A binder for this site has to satisfy two kinds of chemistry at once. The target, an RIIa domain-containing protein from Rhodosorus marinus, offers a mostly helical surface where leucines and other nonpolar side chains lie among glutamates, lysines and arginines. Covering the greasy parts risks burying charges without a partner.

The target sequence was: MEEASAEEDLISEVEAVLRELTKECLRTQPKDMPGFCRSFLAPGSSGSEPDPVRPGLKQRPDDWLEFSTELEQTLKDLTKACLLEKPRDVRNFCYSYFQRRIGNK

The starting binder was a 116-residue nanobody: EVQLVESGGGLVQAGGSLRLSCAASGSISRIVFAGWYRQAPGKQRVVVASIISPSFILYSNSVKGRFTISRDNAKNTVYLQMNSLKPEDTAVYYCWLLDADGLEYWGQGTQVTVSS

A model of the two together, with the target as the first chain:
């Protein structure tokens, strides 16, 4: 097995998780981003079931720049952790990542 | 309403270059996340490159150093500059965009064929 193939699989899995998190965070614009990301990634969660309150009902968050900055930083930190640890199960690693952030106050 | 049009694909010799473009038409919210994916015959579609911001870009290891993703927000266009092309880069390349409302869009694909 070539090492380049294993690294491509890692990057593909990380990108998939980032894409789903980004999509759902944009749709819900959560105030507690680490908690939301953990819940979305939890085993057995139906991550495609949105909050009954649709983003259209809350069309403009008061501080889009602040929200988008937090989202970008969250995704960067998560990506860095994944690339350093190279987990075999990226989704489960990301779930544990957010659990640790919430639990390690 | 919003349609993605990929262009720039084609046949090129190994060592050559191509520049793919993906233009979003119509009224689109600000692009937040964009990427290029490829699917070789008989293989899964896999990420090639993705961009959230100029300081947050991901590349697959197989293209790192050879491909560059960028975007032009004024034109709602995403680019993939592909240099030092190899036969293993042969695939259908797809553009993906995610807008500020959380809506995602996929292009229909453009063929890239690299001959030796």
């Amino acid at each position: 097995m070539e090492e380049a193939s294993a690294e491509e699989d890692l990057i593909s899995e990380v990108e998939a998780v980032l894409r789903e998190l980004t999509k759902e965070c944009l749709r819900t614009q959560p105030k507690d981003m680490p908690g939301f990301c953990r819940s979305f990634l939890a085993p057995g969660s139906s991550g495609s079931e949105p909050d009954p309150v649709r983003p259209g009902l809350k069309q403009r968050p008061d501080d889009w720049l602040e929200f988008s900055t937090e989202l970008e930083q969250t995704l960067k930190d998560l990506t860095k952790a994944c690339l350093l640890e190279k987990p075999r199960d990226v989704r489960n690693f990301c779930y544990s990542y957010f659990q640790r952030r919430i639990g390690n106050k | 309403e919003v349609q993605l049009v990929e262009s720039g694909g084609g046949l090129v010799q190994a060592g050559g270059s191509l520049r793919l473009s993906c233009a979003a038409s119509g009224s689109i919210s600000r692009i937040v996340f964009a990427g290029w994916y490829r699917q070789a015959p008989g293989k899964q579609r896999v990420v090639v490159a993705s961009i959230i911001s100029p300081s947050f870009i991901l590349y697959s290891n197989s293209v790192k150093g050879r491909f560059t993703i960028s975007r032009d927000n004024a034109k709602n266009t995403v680019y993939l500059q592909m240099n030092s092309l190899k036969p293993e880069d042969t695939a259908v390349y797809y553009c993906w965009l995610l807008d500020a409302d959380g809506l995602e869009y996929w292009g229909q694909g453009t063929q890239v064929t690299v001959s030796s």

Residues are numbered sequentially along each chain, without an antibody numbering scheme. Every structure, gain, loss and tie described here was computed, not measured. Each design was compared with the parent, the best binder up to that point. The first parent was the starting nanobody, which the model could not place reliably on the target.

Trp96Tyr and Gly102Gln, both in CDR3, together left predicted binding about the same. Tyr96 lay against the target's Arg19, and Gln102 against its Leu26 and Arg27. These contacts brought no clear advantage, so the parent stayed.

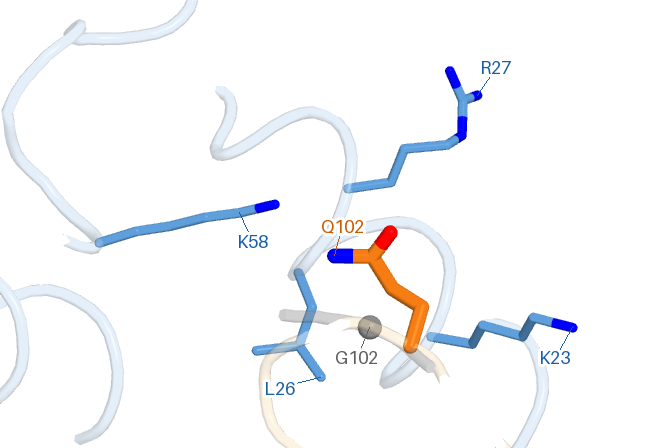
Gly102Gln is shown near target Lys23, Leu26, Arg27 and Lys58, with the old side chain in gray, the new one in orange and target residues in blue. These views use one predicted model apiece and draw its polar contacts as dashes; the text follows the consensus of the predictions, so the two can differ.

Val32Ile, in CDR1, came out level with the parent in the prediction. It added one carbon to a branched side chain, and the binder still lacked a dependable placement.

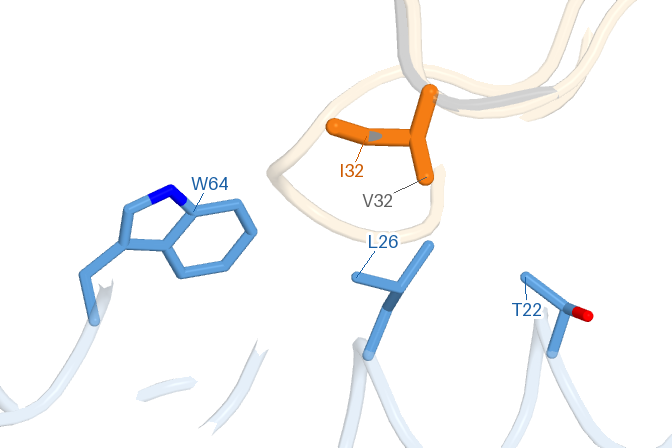
Val32Ile is shown with target Thr22, Leu26 and Trp64.

Asp99Gly, in CDR3, made no appreciable difference to predicted binding. It removed a charge and probably loosened the loop, but the glycine only grazed the target's Leu26. The change was not kept.

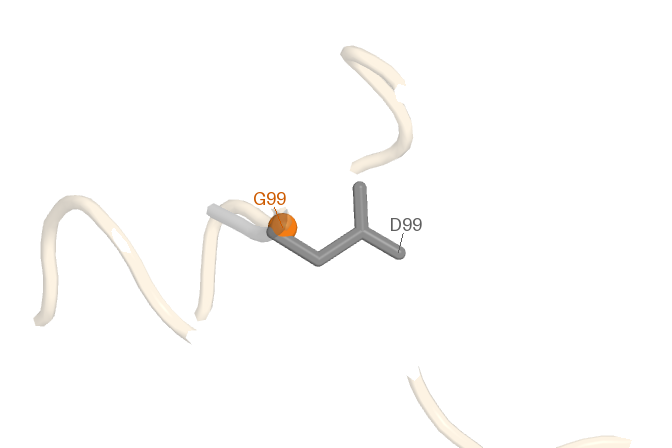
Asp99Gly is shown with no target residue close enough to draw.

Ser53Arg in CDR2, combined with Trp96Asp in CDR3, was predicted to weaken binding. Two charges came in and a large aromatic ring went out, but with neither complex well defined, the loss could not be assigned to either change.

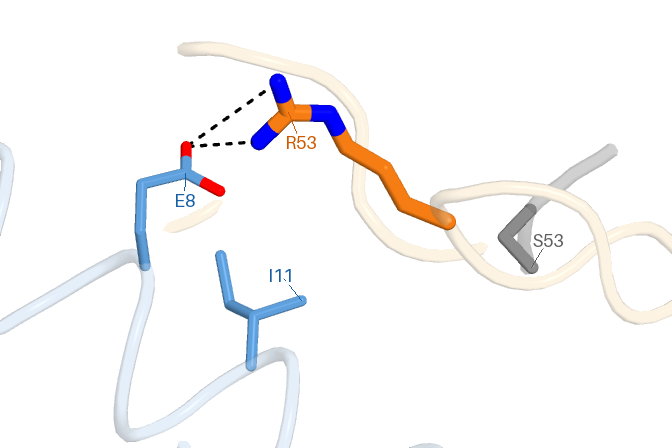
Ser53Arg is shown near target Glu8 and Ile11, with the old binder laid onto the new pose.

With Ile52Thr, in CDR2, the nanobody was about as likely to bind as before, by the model. Making this branched side chain smaller and more polar did not settle its position on the target.

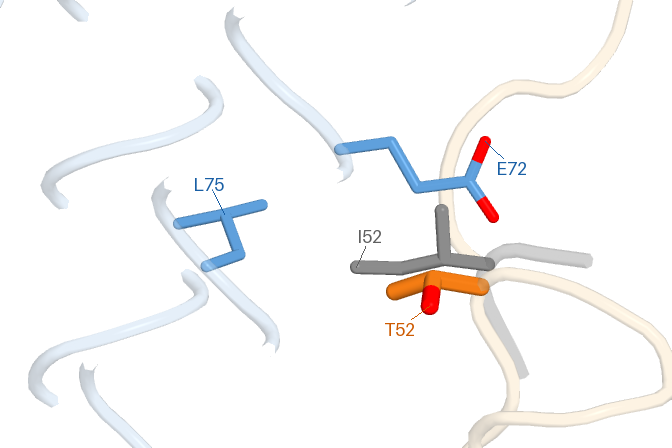
Ile52Thr is shown with target Glu72 and Leu75.

Tyr59Arg, also in CDR2, was neutral in the prediction. Exchanging a ring for a positive charge again left no trustworthy contacts to interpret.

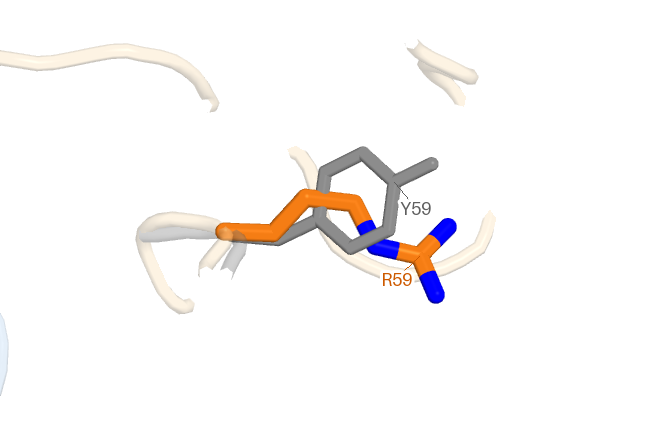
Tyr59Arg is shown with no target residue within drawing range.

Ser50Glu, in CDR2, came out behind in the prediction. A longer, charged side chain can be hard to accommodate in place of serine, but the uncertain placement left the cause unknown. The starting nanobody remained the parent.

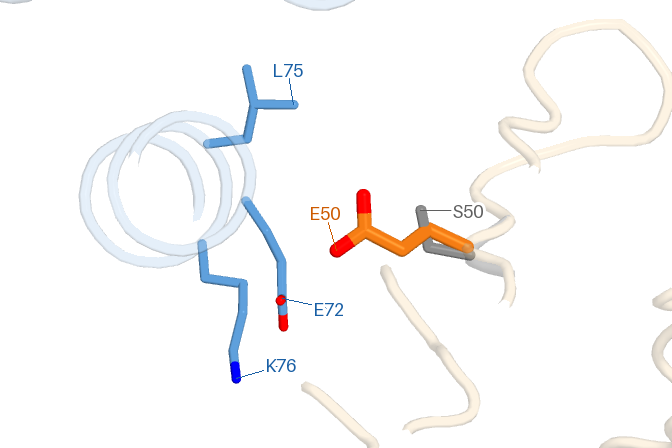
Ser50Glu is shown near target Glu72, Leu75 and Lys76, with the old binder laid onto the new pose.

Ser55His, in CDR2, neither strengthened nor weakened predicted binding. The imidazole offered different hydrogen-bonding options, yet no reliable binding mode emerged.

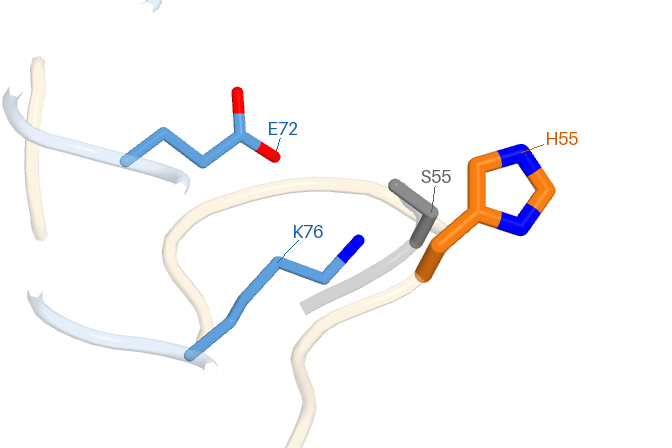
Ser55His is shown with target Glu72 and Lys76.

Trp96Phe and Ala100Glu, both in CDR3, were together predicted to strengthen binding greatly. The binder now had a defined placement, with Phe96 against the target's Arg19 and Glu100 against its Lys58 and Trp64. A phenyl ring can lie along an arginine side chain while taking less room than tryptophan. Glutamate reaches farther than alanine and may have suited the nearby positive charge, although no salt bridge was seen. Neither change was tested alone, so the credit belonged to the pair, and this design became the parent.

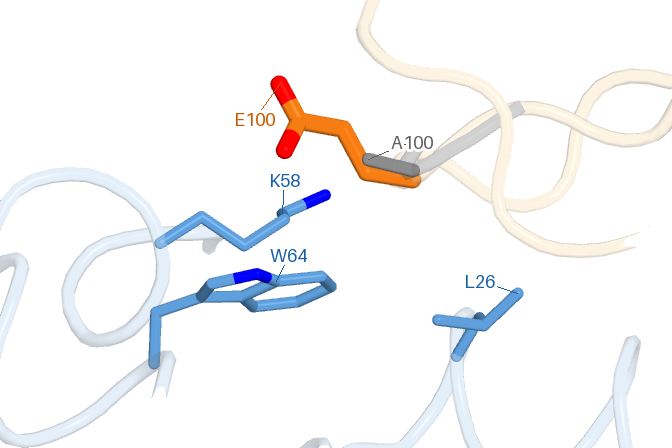
Ala100Glu is shown with target Leu26, Lys58 and Trp64.

Phe33Leu, in CDR1, came out ahead in the prediction. Phenylalanine had rested against the target's Arg19 and Thr22, whereas leucine only brushed them. Less contact was therefore better here, perhaps because the ring had crowded the helix and kept neighboring residues from seating well. Leu33 was carried forward.

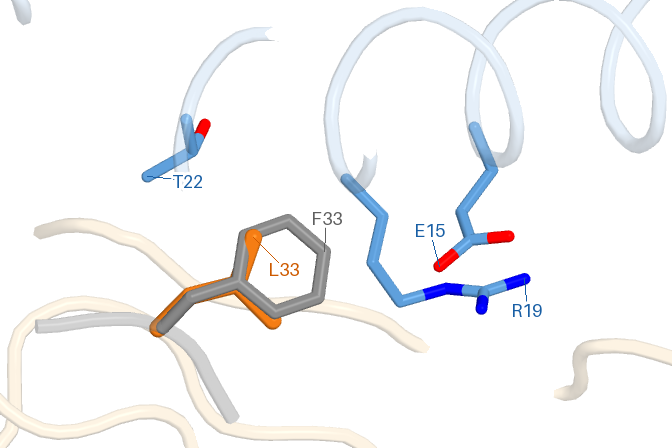
Phe33Leu is shown with target Glu15, Arg19 and Thr22.

Ile52Phe in CDR2, together with Glu100Phe in CDR3, made the nanobody far less likely to bind, by the model. In the parent, Ile52 had leaned on the target's Glu72, and Glu100 on its Lys58 and Trp64. With both rings installed, the model could no longer place the binder reliably. Added bulk or lost charge could have been responsible, and the design was dropped.

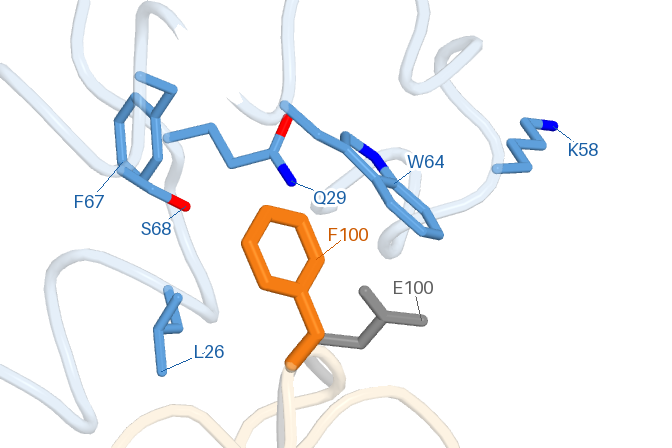
Glu100Phe is shown with target residues including Leu26, Lys58, Trp64 and Phe67.

Gly102Leu, in CDR3, was predicted to destabilize the complex severely. Glycine had only skimmed the target's Lys23, Leu26 and Arg27, and leucine pressed against all three. Elsewhere, however, the binder's Leu98 lost target Leu26 and its Ile52 lost target Glu72. The new side chain may have propped the binder away from its seat. Glutamine here had been part of a neutral design, but that parent had no established fit to spoil. Gly102 stayed.

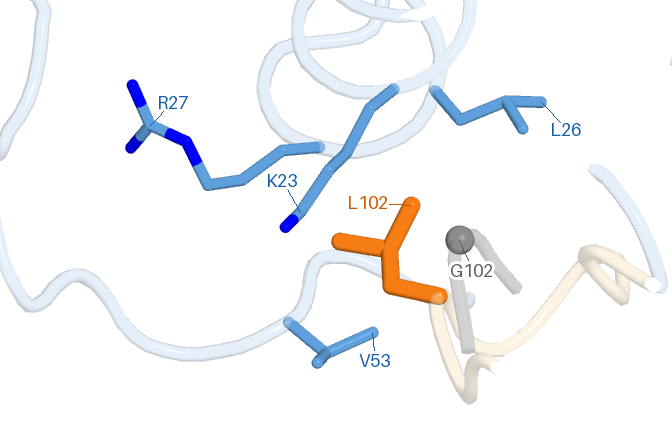
Gly102Leu is shown with target Lys23, Leu26, Arg27 and Val53.

Val32Tyr, in CDR1, was predicted to stabilize the complex. Valine had touched the target's Leu26 and Trp64. Tyrosine kept Leu26, reached Thr22 and Leu71, and hydrogen-bonded to the target backbone at Ser68 and Glu72. The longer side chain apparently bridged two helices, which seems to have outweighed the loss of Trp64 contact both here and at the binder's Arg30. This design became the parent.

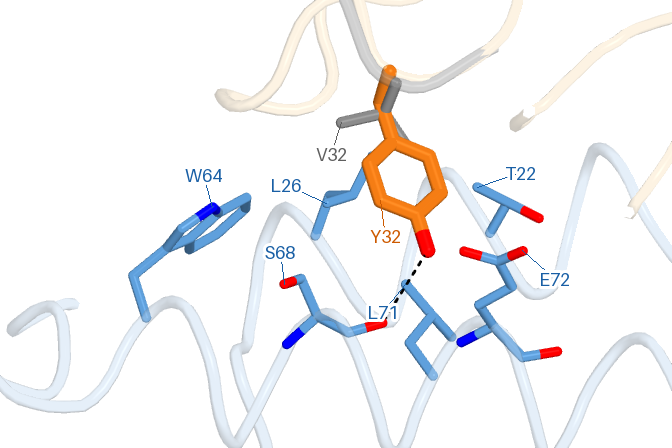
Val32Tyr is shown with target Thr22, Leu26, Trp64, Ser68, Leu71 and Glu72.

Tyr59Asn in CDR2 and Leu98Ile in CDR3 together left the prediction essentially unchanged. Either residue at binder position 59 made only glancing contact with the target's Ile11. Ile98 kept target Thr22 and Lys23 but exchanged Leu26 for Arg19. Meanwhile, the binder's Leu33 gained contact with target Arg19, its Val47 gained contact and a backbone hydrogen bond with target Ser12, and its Phe56 lost target Leu18. The gains and losses apparently balanced, and the parent was retained.

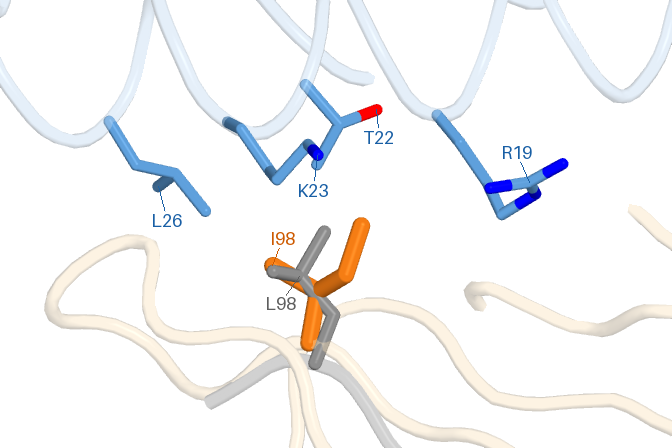
Leu98Ile is shown with target Arg19, Thr22, Lys23 and Leu26.

Glu100Phe, this time alone, came out far behind in the prediction. Both side chains lay against the target's Trp64, so the contacts did not explain the drop. The carboxylate may have suited a region that includes target Lys58 and Arg60, or the ring may have been poorly accommodated. This change could also have accounted for the earlier loss with Ile52Phe, leaving that substitution's own effect unknown. Glu100 stayed.

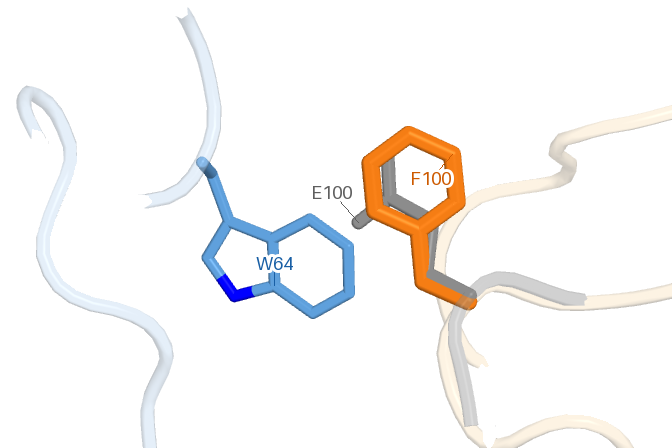
Glu100Phe is shown beside target Trp64, with the old binder laid onto the new pose.

Leu98Tyr, in CDR3, was predicted to weaken binding sharply. Leucine had fitted against the target's Thr22, Lys23 and Leu26. Tyrosine traded Leu26 for Arg19, and the binder's Glu104 stopped resting against target Lys23. Isoleucine had made the same trade in a neutral design, so the likelier problem was the ring's bulk and its disturbance of Glu104. The parent kept its leucine.

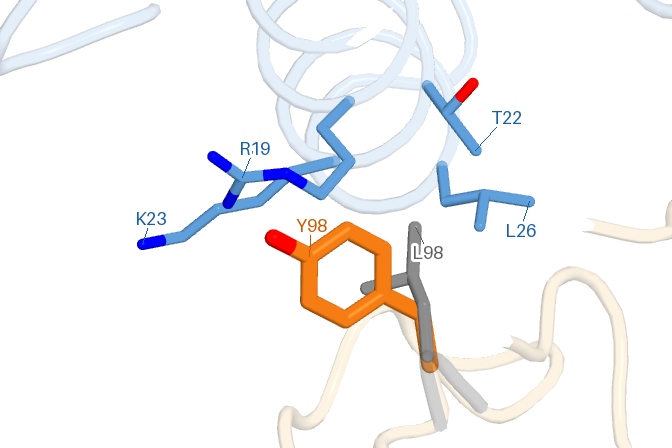
Leu98Tyr is shown with target Arg19, Thr22, Lys23 and Leu26.

Tyr32Phe, in CDR1, tied with the parent in the prediction. Phenylalanine preserved the contacts with target Thr22, Leu26 and Leu71 while giving up the backbone hydrogen bonds. That suggested the ring supplied most of the advantage over valine, with the hydroxyl perhaps just repaying the cost of leaving water. Tyr32 was retained.

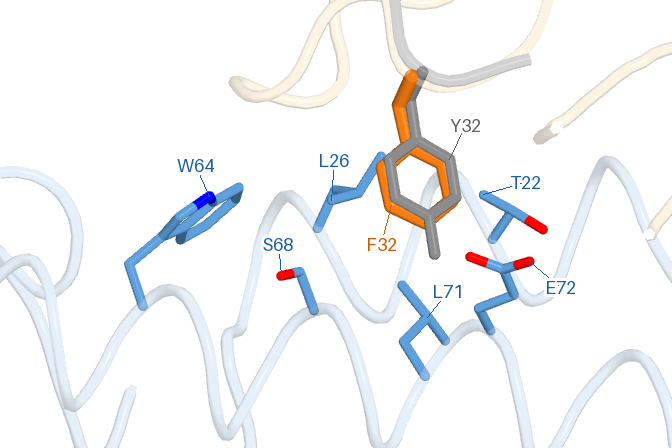
Tyr32Phe is shown with target Thr22, Leu26, Trp64, Ser68, Leu71 and Glu72.

Phe96Ile and Leu98Phe, both in CDR3, were together predicted to destabilize the complex greatly. Phe96 had covered the target's Arg19, whereas Ile96 found no lasting contact. Phe98 touched target Arg19 and Lys23 but gave up Thr22 and Leu26, and the binder's Glu104 again lost its packing against target Lys23. A new hydrogen bond from binder Ser29 to target Lys58 did not compensate. The pattern resembled Leu98Tyr, though either change could have contributed.

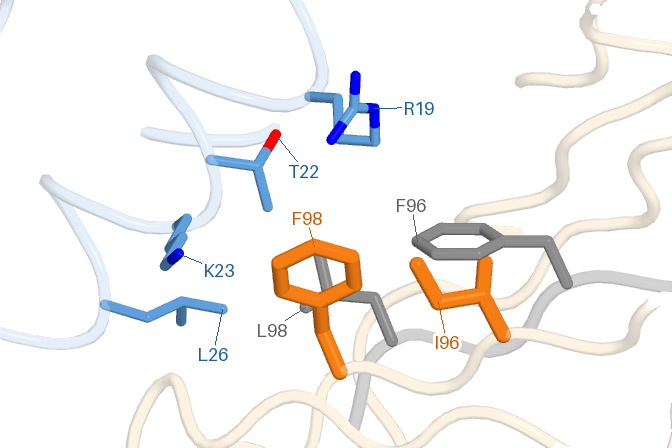
Leu98Phe and Phe96Ile are shown with target Arg19, Thr22, Lys23 and Leu26.

The best design overall carried Val32Tyr, Phe33Leu, Trp96Phe and Ala100Glu. It had a confidently modelled interface and came out far ahead of the starting nanobody in the prediction.

Its sequence was: EVQLVESGGGLVQAGGSLRLSCAASGSISRIYLAGWYRQAPGKQRVVVASIISPSFILYSNSVKGRFTISRDNAKNTVYLQMNSLKPEDTAVYYCFLLDEDGLEYWGQGTQVTVSS

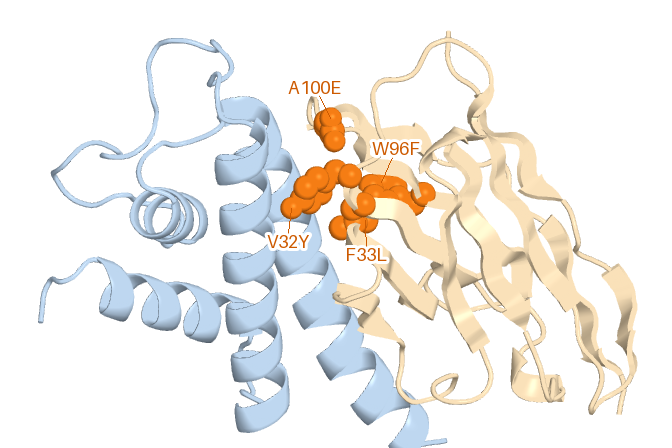
The whole final complex is shown with the target in pale blue, the binder in pale orange and the side chains that differ from the start as orange spheres.

For this target, the predictions favor well-fitted nonpolar side chains around its Thr22 and Leu26, flanked by polar partners. On the binder, that means an aromatic ring at 32, either tyrosine or phenylalanine, reaching toward target Leu71, and leucine rather than phenylalanine at 33. Position 98 suits leucine, with isoleucine tolerated in a paired change. Glutamate at 100 beside target Trp64 and phenylalanine at 96 against target Arg19 are also favored, although the latter was never isolated.

Other contacts supported the modelled interface, with less evidence about alternatives. In CDR2, Phe56 lay against target Leu18, Glu72, Leu75, Lys76 and Thr79, Ile52 against Glu72, and Leu58 against Ile11 and Glu15, while Ser53 and Ser55 hydrogen-bonded to target Glu72 and Lys76, respectively. In the framework, Tyr37 hydrogen-bonded to target Glu15 and Arg19, and Val47 touched Glu15. In CDR3, Asp101 formed a salt bridge with target Arg60, and Glu104 with target Lys23.

The predictions argue against an aromatic at binder position 98, phenylalanine at 100, leucine in place of Gly102 and, on weaker structural evidence, glutamate at 50. They favor extra bulk where it can reach across the target's helices, as at 32, and compact side chains where a larger one would displace contacts already in place.